The target is an outer membrane lipoprotein-sorting protein from Spirosomataceae.

Target sequence: MKQLLVTFFLAAVVSTGLYAQTSDAKADSVFLKYYTATGGKALWDSVQTYTLKQAYRAGTANDFDLDIKASVPSQAMVKVRTILKRDFIYGIKATDGWLKIPIGSRDKVTQYQTSNLSDKERENMRRELTDILIPFDDYTTKGYIATVVGTEQINGATATQVELEGKGVKYNLYFDAKTGLLLREKLTLATGEIQTRDHTKYEKSKYGLSYPSETTYVSSIDKKPMKVTTVTDFNVKFAEDPFVK

Starting minibinder sequence: MDDDDIEEDVAFLAAAVQFFKERGDKKDMKKFLKNIIEQYENDDDGDDDDARELLKFLKDFLAALDSQ

Predicted starting complex, target first:
Amino acid sequence: MKQLLVTFFLAAVVSTGLYAQTSDAKADSVFLKYYTATGGKALWDSVQTYTLKQAYRAGTANDFDLDIKASVPSQAMVKVRTILKRDFIYGIKATDGWLKIPIGSRDKVTQYQTSNLSDKERENMRRELTDILIPFDDYTTKGYIATVVGTEQINGATATQVELEGKGVKYNLYFDAKTGLLLREKLTLATGEIQTRDHTKYEKSKYGLSYPSETTYVSSIDKKPMKVTTVTDFNVKFAEDPFVK
Amino acid sequence: MDDDDIEEDVAFLAAAVQFFKERGDKKDMKKFLKNIIEQYENDDDGDDDDARELLKFLKDFLAALDSQ
């Protein structure tokens, strides 16, 4: 009877301690420094829509452009991946997910084949919707546990490493101890792919928020580094509804 | 007629086929090939030997997939 009660108590304690209520005060301090350095928490909290335009370049056939439009209140994102002047269009809205594959043009109007996104593809884009700008934003609500791991030297800067884990993925985030800016993001996907982004330049948007404008990207699958240039805009009005099939 | 255009089309088709292979989606690949073949047939002016050769290759490839 005593052993059974001890075993039951330990299982209950472990279950309670593993849920998202396990915030880390040291991690929160690191995150606050990032918010302060990039425009302040209040201004970040005012973001409802955003755009992200990126050019990924290694000088190979793998080069591509990425154009993202997103609305957090609408639970919607459209991601356009341009390869060889042709646009593959990924979309989510609420529970729907679609992919538009370019098949040609008629009278200068691009024609598309439409398919459904898989459950995994929709789930990945939902993670991107809330995480691509700031993975740790509202992290306990998003189902992540944050842990300060320690410090590391990155290109001559002392960086504080924070691990963010949940929803089958793991982020390792490296913050410049002096500036509070994010220097490196290492994302381990559920597939085991590791995507590393080293941010080398920040720019301030017209909205007043700072974002990484130059990044080196490496995937564990291809391992060839790509230079990424980024322009981010916030709370833009869309002339036409972009979140349509 | 323009060799640069056909080379760009071949590069795109290779990228698209790789895309479908990574998704493991043979049904959508067959649908894609049928749509591409239709577009090339609608755009065929009859004087582009490279485009006609590509079209024949695409039809043979689709036929091979259908026989599986």

All structures and binding effects described here come from computation, not from measurement.

## Position 11

Q: Binder residue A11, in helix 1, only grazes L84 in a target loop. What does A11L do?

A: Predicted affinity is essentially unchanged, so the starting design remains the parent, the best design so far and the basis of the next variant. Leucine also just brushes L84, apparently burying little extra surface.

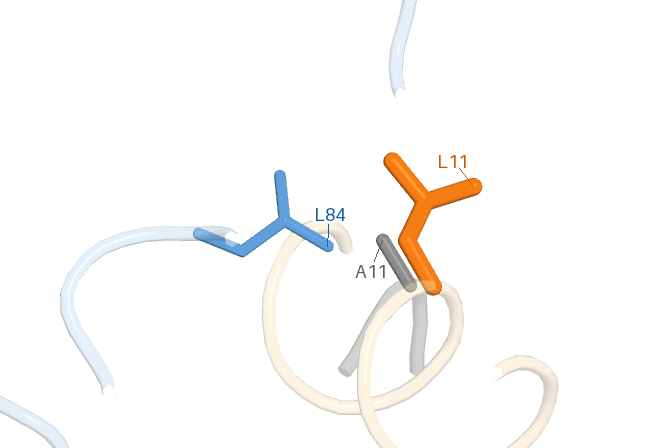
A11L beside target L84, with the old side chain gray, the new one orange and target residues blue. Each close-up shows one of several predicted models, with close polar atoms joined by dashes; the text goes by what most predictions agree on, which may be fewer bonds.

## Position 31

Q: K31, in the binder's helix 2, rests against target strand residue Q113. How does K31G fare?

A: It comes out behind in the prediction and is dropped. No reliable bound arrangement emerges, so the new contacts are unknown. Glycine has no side chain to lay against Q113 and tends to loosen helices, and either could contribute.

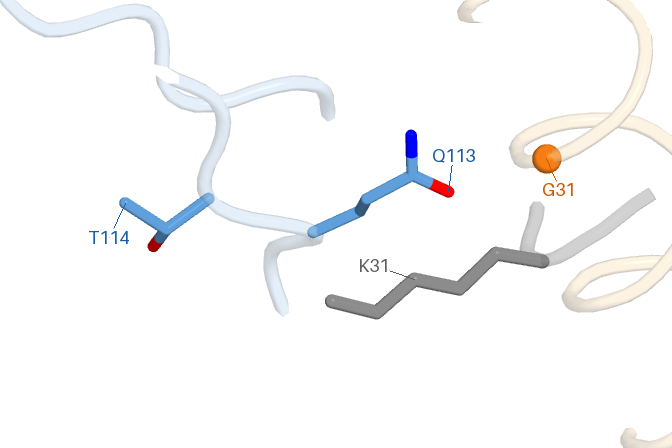
K31G with target Q113 and T114.

## Positions 12, 23 and 31

Q: In helix 1, F12 packs against target R86, F88 and P102, while R23 lies on target L99 and forms a salt bridge with E121. K31 touches target Q113. What follows from F12A+R23E+K31V?

A: The predicted effect is negative, and the parent stays. The variant cannot be placed on the target with confidence. Losing an aromatic ring and facing E121 with a like charge are both plausible costs, but the three substitutions cannot be separated.

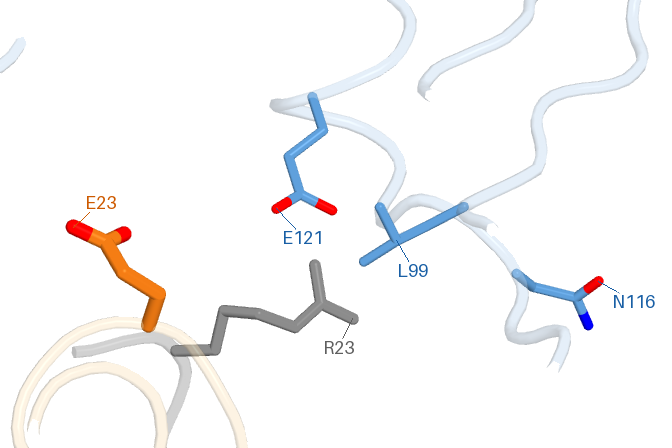
R23E, with the variant laid onto the parent's pose, near target L99, N116 and E121.

## Position 15

Q: A15, in helix 1, makes no lasting contact with the target. What happens with A15Y?

A: Predicted affinity increases greatly, and this variant becomes the parent. The tyrosine packs against target I83, L84 and F88 and forms a hydrogen bond with R81. It probably fills space that alanine leaves empty, with a ring suited to the hydrophobic patch and a hydroxyl suited to its polar edge. As the only substitution, it earns the credit.

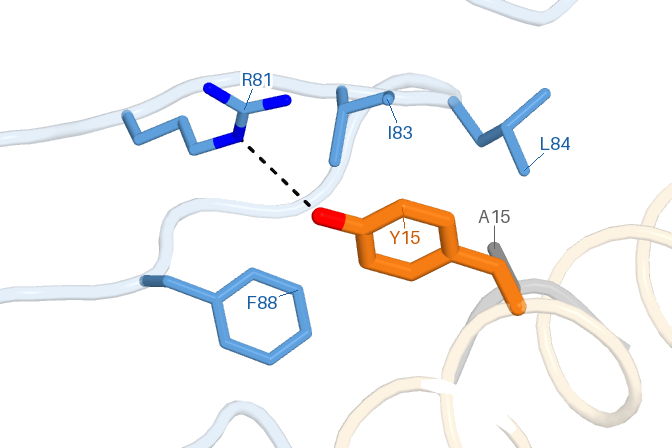
A15Y among target R81, I83, L84 and F88.

## Positions 19, 20 and 23

Q: Binder F19 contacts target F88, L99 and I101, and F20 contacts I101. R23 holds target L99 and E121 and now also bonds to the N116 backbone. Each keeps its chemical class in F19Y+F20W+R23K. What is the result?

A: The modelled interaction gets much weaker, and the variant is discarded. Y19 keeps L99 and forms a hydrogen bond with E121, but leaves F88 and I101. W20 stays on I101, and K23 keeps both polar links but loses L99. Elsewhere, binder D43 meets target K108 and Y15 leaves target L84. Poorer hydrophobic packing may be responsible, so even conservative substitutions deserve caution.

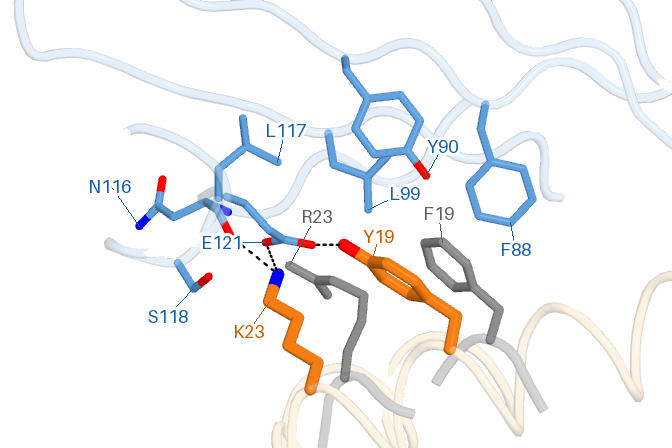
R23K and F19Y with target F88, Y90, L99, N116, L117, S118 and E121.

## Positions 8, 20 and 36

Q: In this parent, E8 pairs with target K85, F20 touches target I101, and I36 in helix 2 touches target I103. Where does E8R+F20I+I36M land?

A: It finishes about level in the prediction, leaving the parent in place. R8 sits near the like charges of target K85 and R106. I20 retains I101, while M36 covers I103 and G104. Binder F19 also gains target Y90, and binder Q39 bonds to target Q111. Either the salt bridge is worth little, as exposed ones often are, or these gains offset its loss.

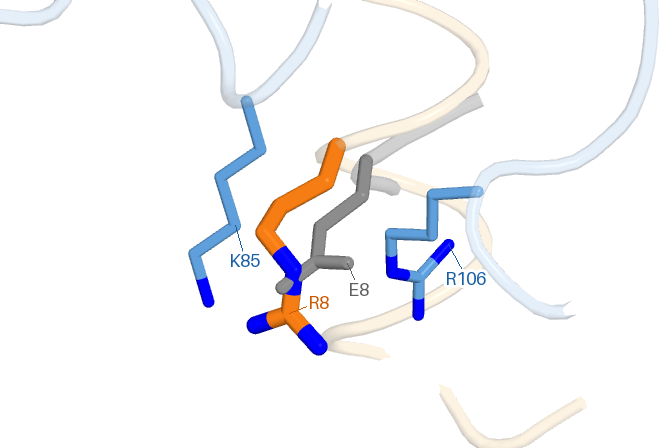
E8R near target K85 and R106.

## Positions 9, 19 and 28

Q: Binder D9 forms a salt bridge with target R86, and F19 spans target F88, L99 and I101. D28, in helix 2, bonds to target S115 and, through its backbone, to Q113. What comes of D9E+F19L+D28G?

A: This variant comes out ahead in the prediction and becomes the parent, carrying all three substitutions forward with Y15. E9 keeps the salt bridge, L19 touches only F88, and G28 keeps only the backbone bond. Y15 also loses target L84. These thinner contacts do not explain the gain, and no single substitution can claim it.

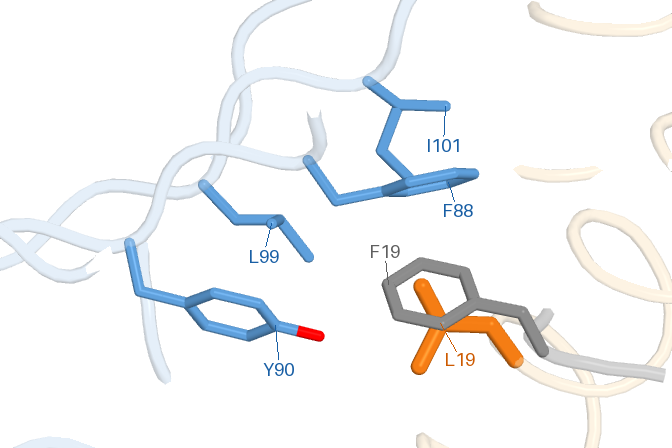
F19L with target F88, Y90, L99 and I101.

## Positions 11, 20 and 39

Q: A11 now packs against target L84, and F20 against target I101. Q39, in helix 2, skims target I103, G104, S105 and Q111. How does A11F+F20M+Q39V compare?

A: The predicted effect is neutral, and nothing is adopted. F11 reaches target A61 and N62 as well as L84, M20 keeps I101, and V39 settles on G104. Binder E8 and R23 add contacts with target L84 and S115, respectively. The extra contacts may be too peripheral to matter much.

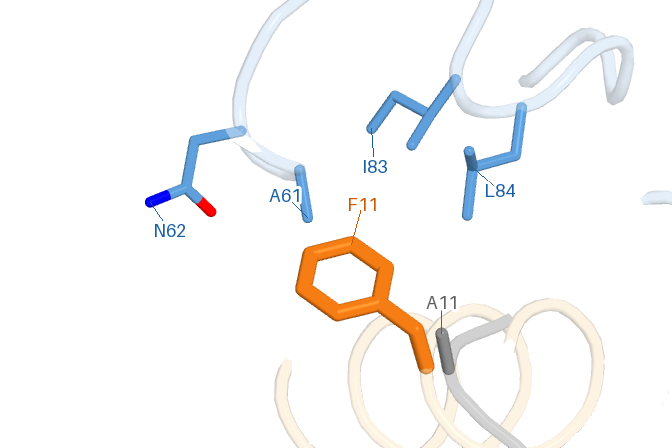
A11F with target A61, N62, I83 and L84.

## Positions 16, 23 and 32

Q: A16, in helix 1, lightly touches target F88, and R23 engages target L99, N116 and E121. F32, in helix 2, lies on target I101 and I103, with its backbone bonded to Q113. What does A16D+R23K+F32L do?

A: It is computed to be strongly unfavorable and is set aside. The model finds no dependable pose. A charge beside F88 could be costly, as could a smaller residue at 32. R23K also appears in an earlier heavy loss, which makes it a suspect too.

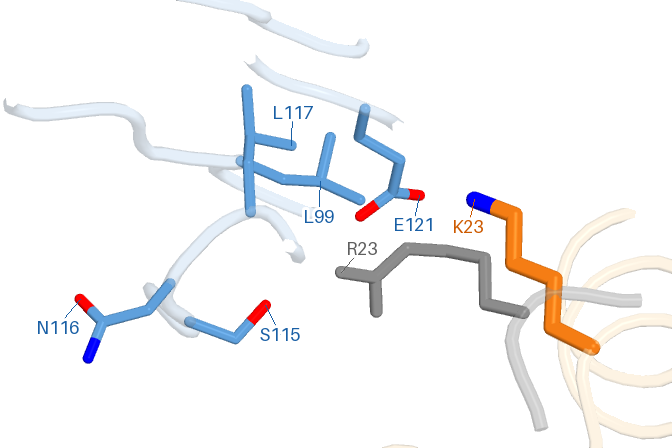
R23K, with the variant laid onto the parent's pose, near target L99, S115, N116, L117 and E121.

## Positions 11, 35 and 36

Q: A11 touches target L84. In helix 2, N35 and I36 both touch target I103, and N35 also bonds to Q113. What about A11L+N35K+I36E?

A: Predicted affinity holds roughly steady, as does the parent. L11 keeps L84, and K35 keeps I103 without the Q113 bond. E36 touches I103 and bonds to the target's G104 backbone. Long charged side chains can probably pack with their carbon stems while leaving their tips in water or near a polar partner.

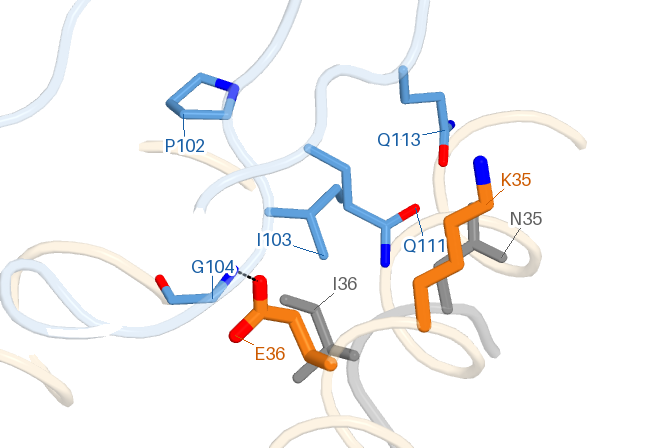
N35K and I36E with target P102, I103, G104, Q111 and Q113.

## Positions 7, 9 and 32

Q: Binder E7 has no steady partner on the target, E9 pairs with target R86, and F32 engages target I101, I103 and Q113. What is the effect of E7R+E9D+F32W?

A: The modelled interaction barely moves, so the parent is kept. R7 remains unengaged, and D9 keeps the salt bridge, suggesting that either acid serves. W32 gives up I103 but packs against I101 and Q113, retains its backbone bond and adds a hydrogen bond to the target's P102 backbone. A larger aromatic appears to fit.

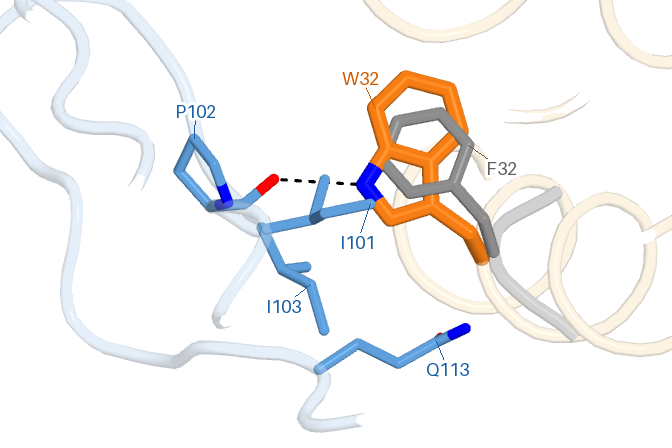
F32W with target I101, P102, I103 and Q113.

## Positions 32, 35 and 42

Q: F32 covers target I101 and I103, N35 touches I103, and both bond to target Q113. N42, further along helix 2, has no stable target contact. How does F32M+N35T+N42Y turn out?

A: Predicted affinity decreases, and the variant is left behind. M32 and T35 keep only I103, and Y42 finds no partner. The pose shifts: binder A11, R23 and G28 lose their links to target L84, N116 and Q113, respectively, while E8, Y15 and F20 gain ones to target L84, Y90 and Q113. Losing the ring at 32 may unsettle helix 2, though that substitution is not isolated.

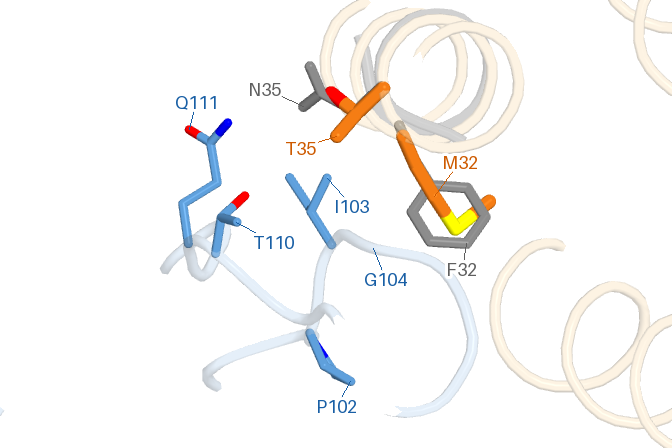
F32M and N35T, with the parent laid onto the new pose, near target P102, I103, G104, T110 and Q111.

## Position 66

Q: D66, in the binder's helix 3, makes no persistent target contact. Does D66K matter?

A: The prediction shows no real change, and D66 stays. Lysine makes no contact either, so this charge is probably too remote to count.

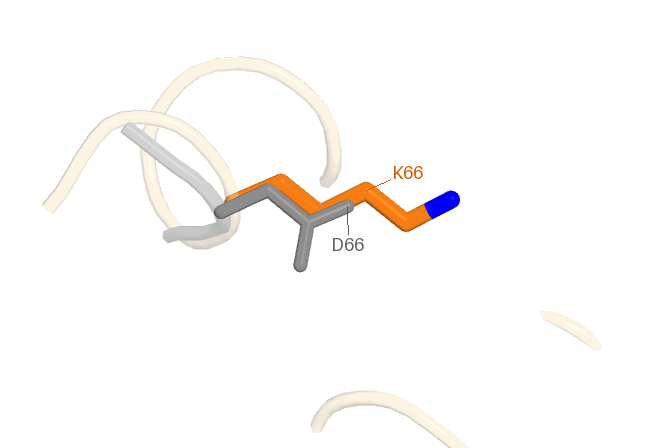
D66K, with no target residue close enough to be drawn.

## Position 36

Q: Binder I36 leans on target I103. What happens when I36V removes one carbon?

A: The variant is computed to be about equal to the parent, which stays. Valine hardly reaches I103. Together with the methionine and glutamate variants, this suggests that close packing here contributes little.

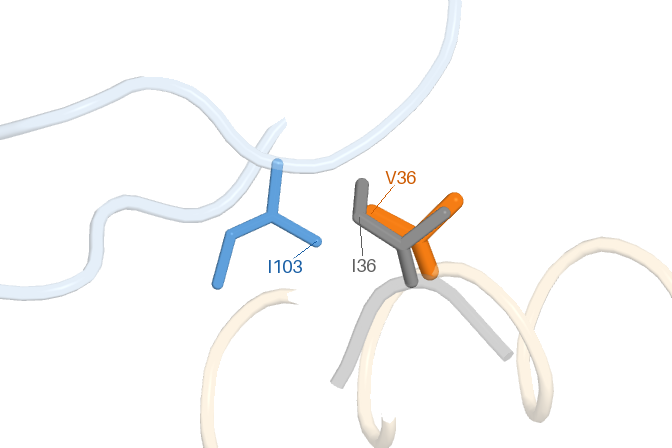
I36V beside target I103.

## Positions 9, 23 and 35

Q: Binder E9 pairs with target R86, R23 engages target L99, N116 and E121, and N35 contacts target I103 and Q113. Where does E9D+R23H+N35L end up?

A: It falls far behind in the prediction and is not kept. H23 makes only a hydrogen bond to E121, and L35 keeps only I103. D9 retains R86 and adds the target's R106 backbone, while binder Q39 bonds to target K108 and T110. Since E9D is tolerated earlier, suspicion falls mainly on histidine, which is shorter than arginine and usually uncharged.

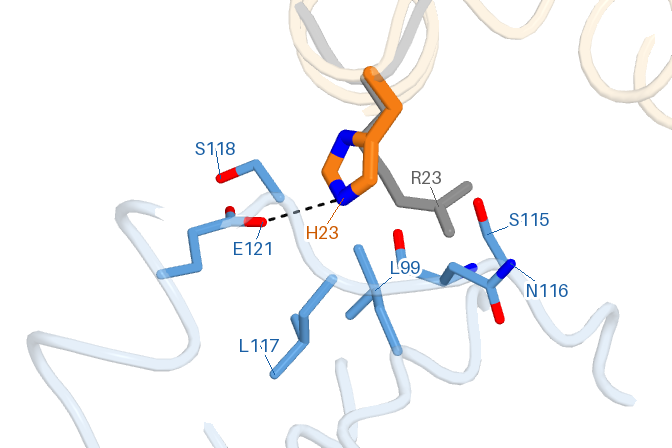
R23H, with the parent laid onto the new pose, near target L99, S115, N116, L117, S118 and E121.

## Position 35

Q: N35 packs against target I103 and bonds to Q113. What does N35A do alone?

A: The predicted effect is negligible, and the parent stands. Alanine still touches I103, and binder Q39 gains a bond to the target's G104 backbone. The Q113 bond at 35 seems dispensable, so the losses in the N35T and N35L variants more likely come from their companion substitutions.

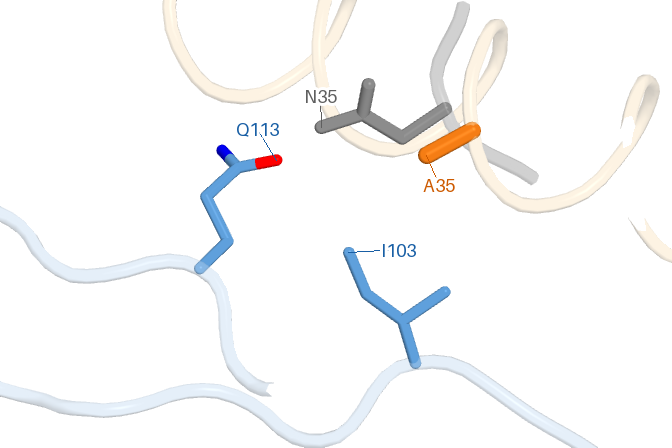
N35A with target I103 and Q113.

## What the target wants

The best design overall carries D9E+A15Y+F19L+D28G. It comes out far ahead of the start in the prediction, with a confidently modelled interface.

Final sequence: MDDDDIEEEVAFLAYAVQLFKERGDKKGMKKFLKNIIEQYENDDDGDDDDARELLKFLKDFLAALDSQ

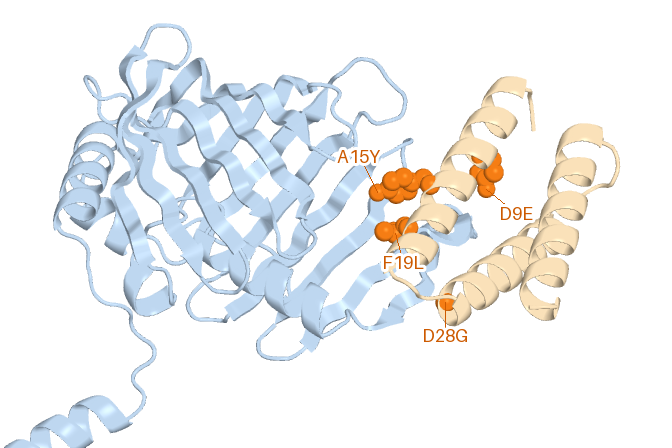
The whole final complex, with the target pale blue, the binder pale orange and the side chains that differ from the start as orange spheres.

The predictions favor hydrophobic coverage of the target's strands. The clearest gain is tyrosine at binder position 15, which finally rests on target I83 and F88. F12 covers target R86, F88 and P102, leucine serves at 19, and position 20 accepts phenylalanine, isoleucine or methionine against target I101. Position 32 appears to prefer an aromatic ring over I101.

Arginine is favored at binder position 23, where it joins target L99, N116 and E121. Every variant replacing it falls behind in the prediction, though always alongside other substitutions. Either acid suits position 9 opposite target R86, and lysine at 31 is favored over glycine beside target Q113.

Binder positions 11, 35 and 36 are permissive, and the charge reversals at 7, 8 and 66 come with little predicted change. The computed results argue against glycine at 31 and replacing R23 and, more tentatively, against removing the rings at 12 and 32 or placing a charge at 16 beside target F88.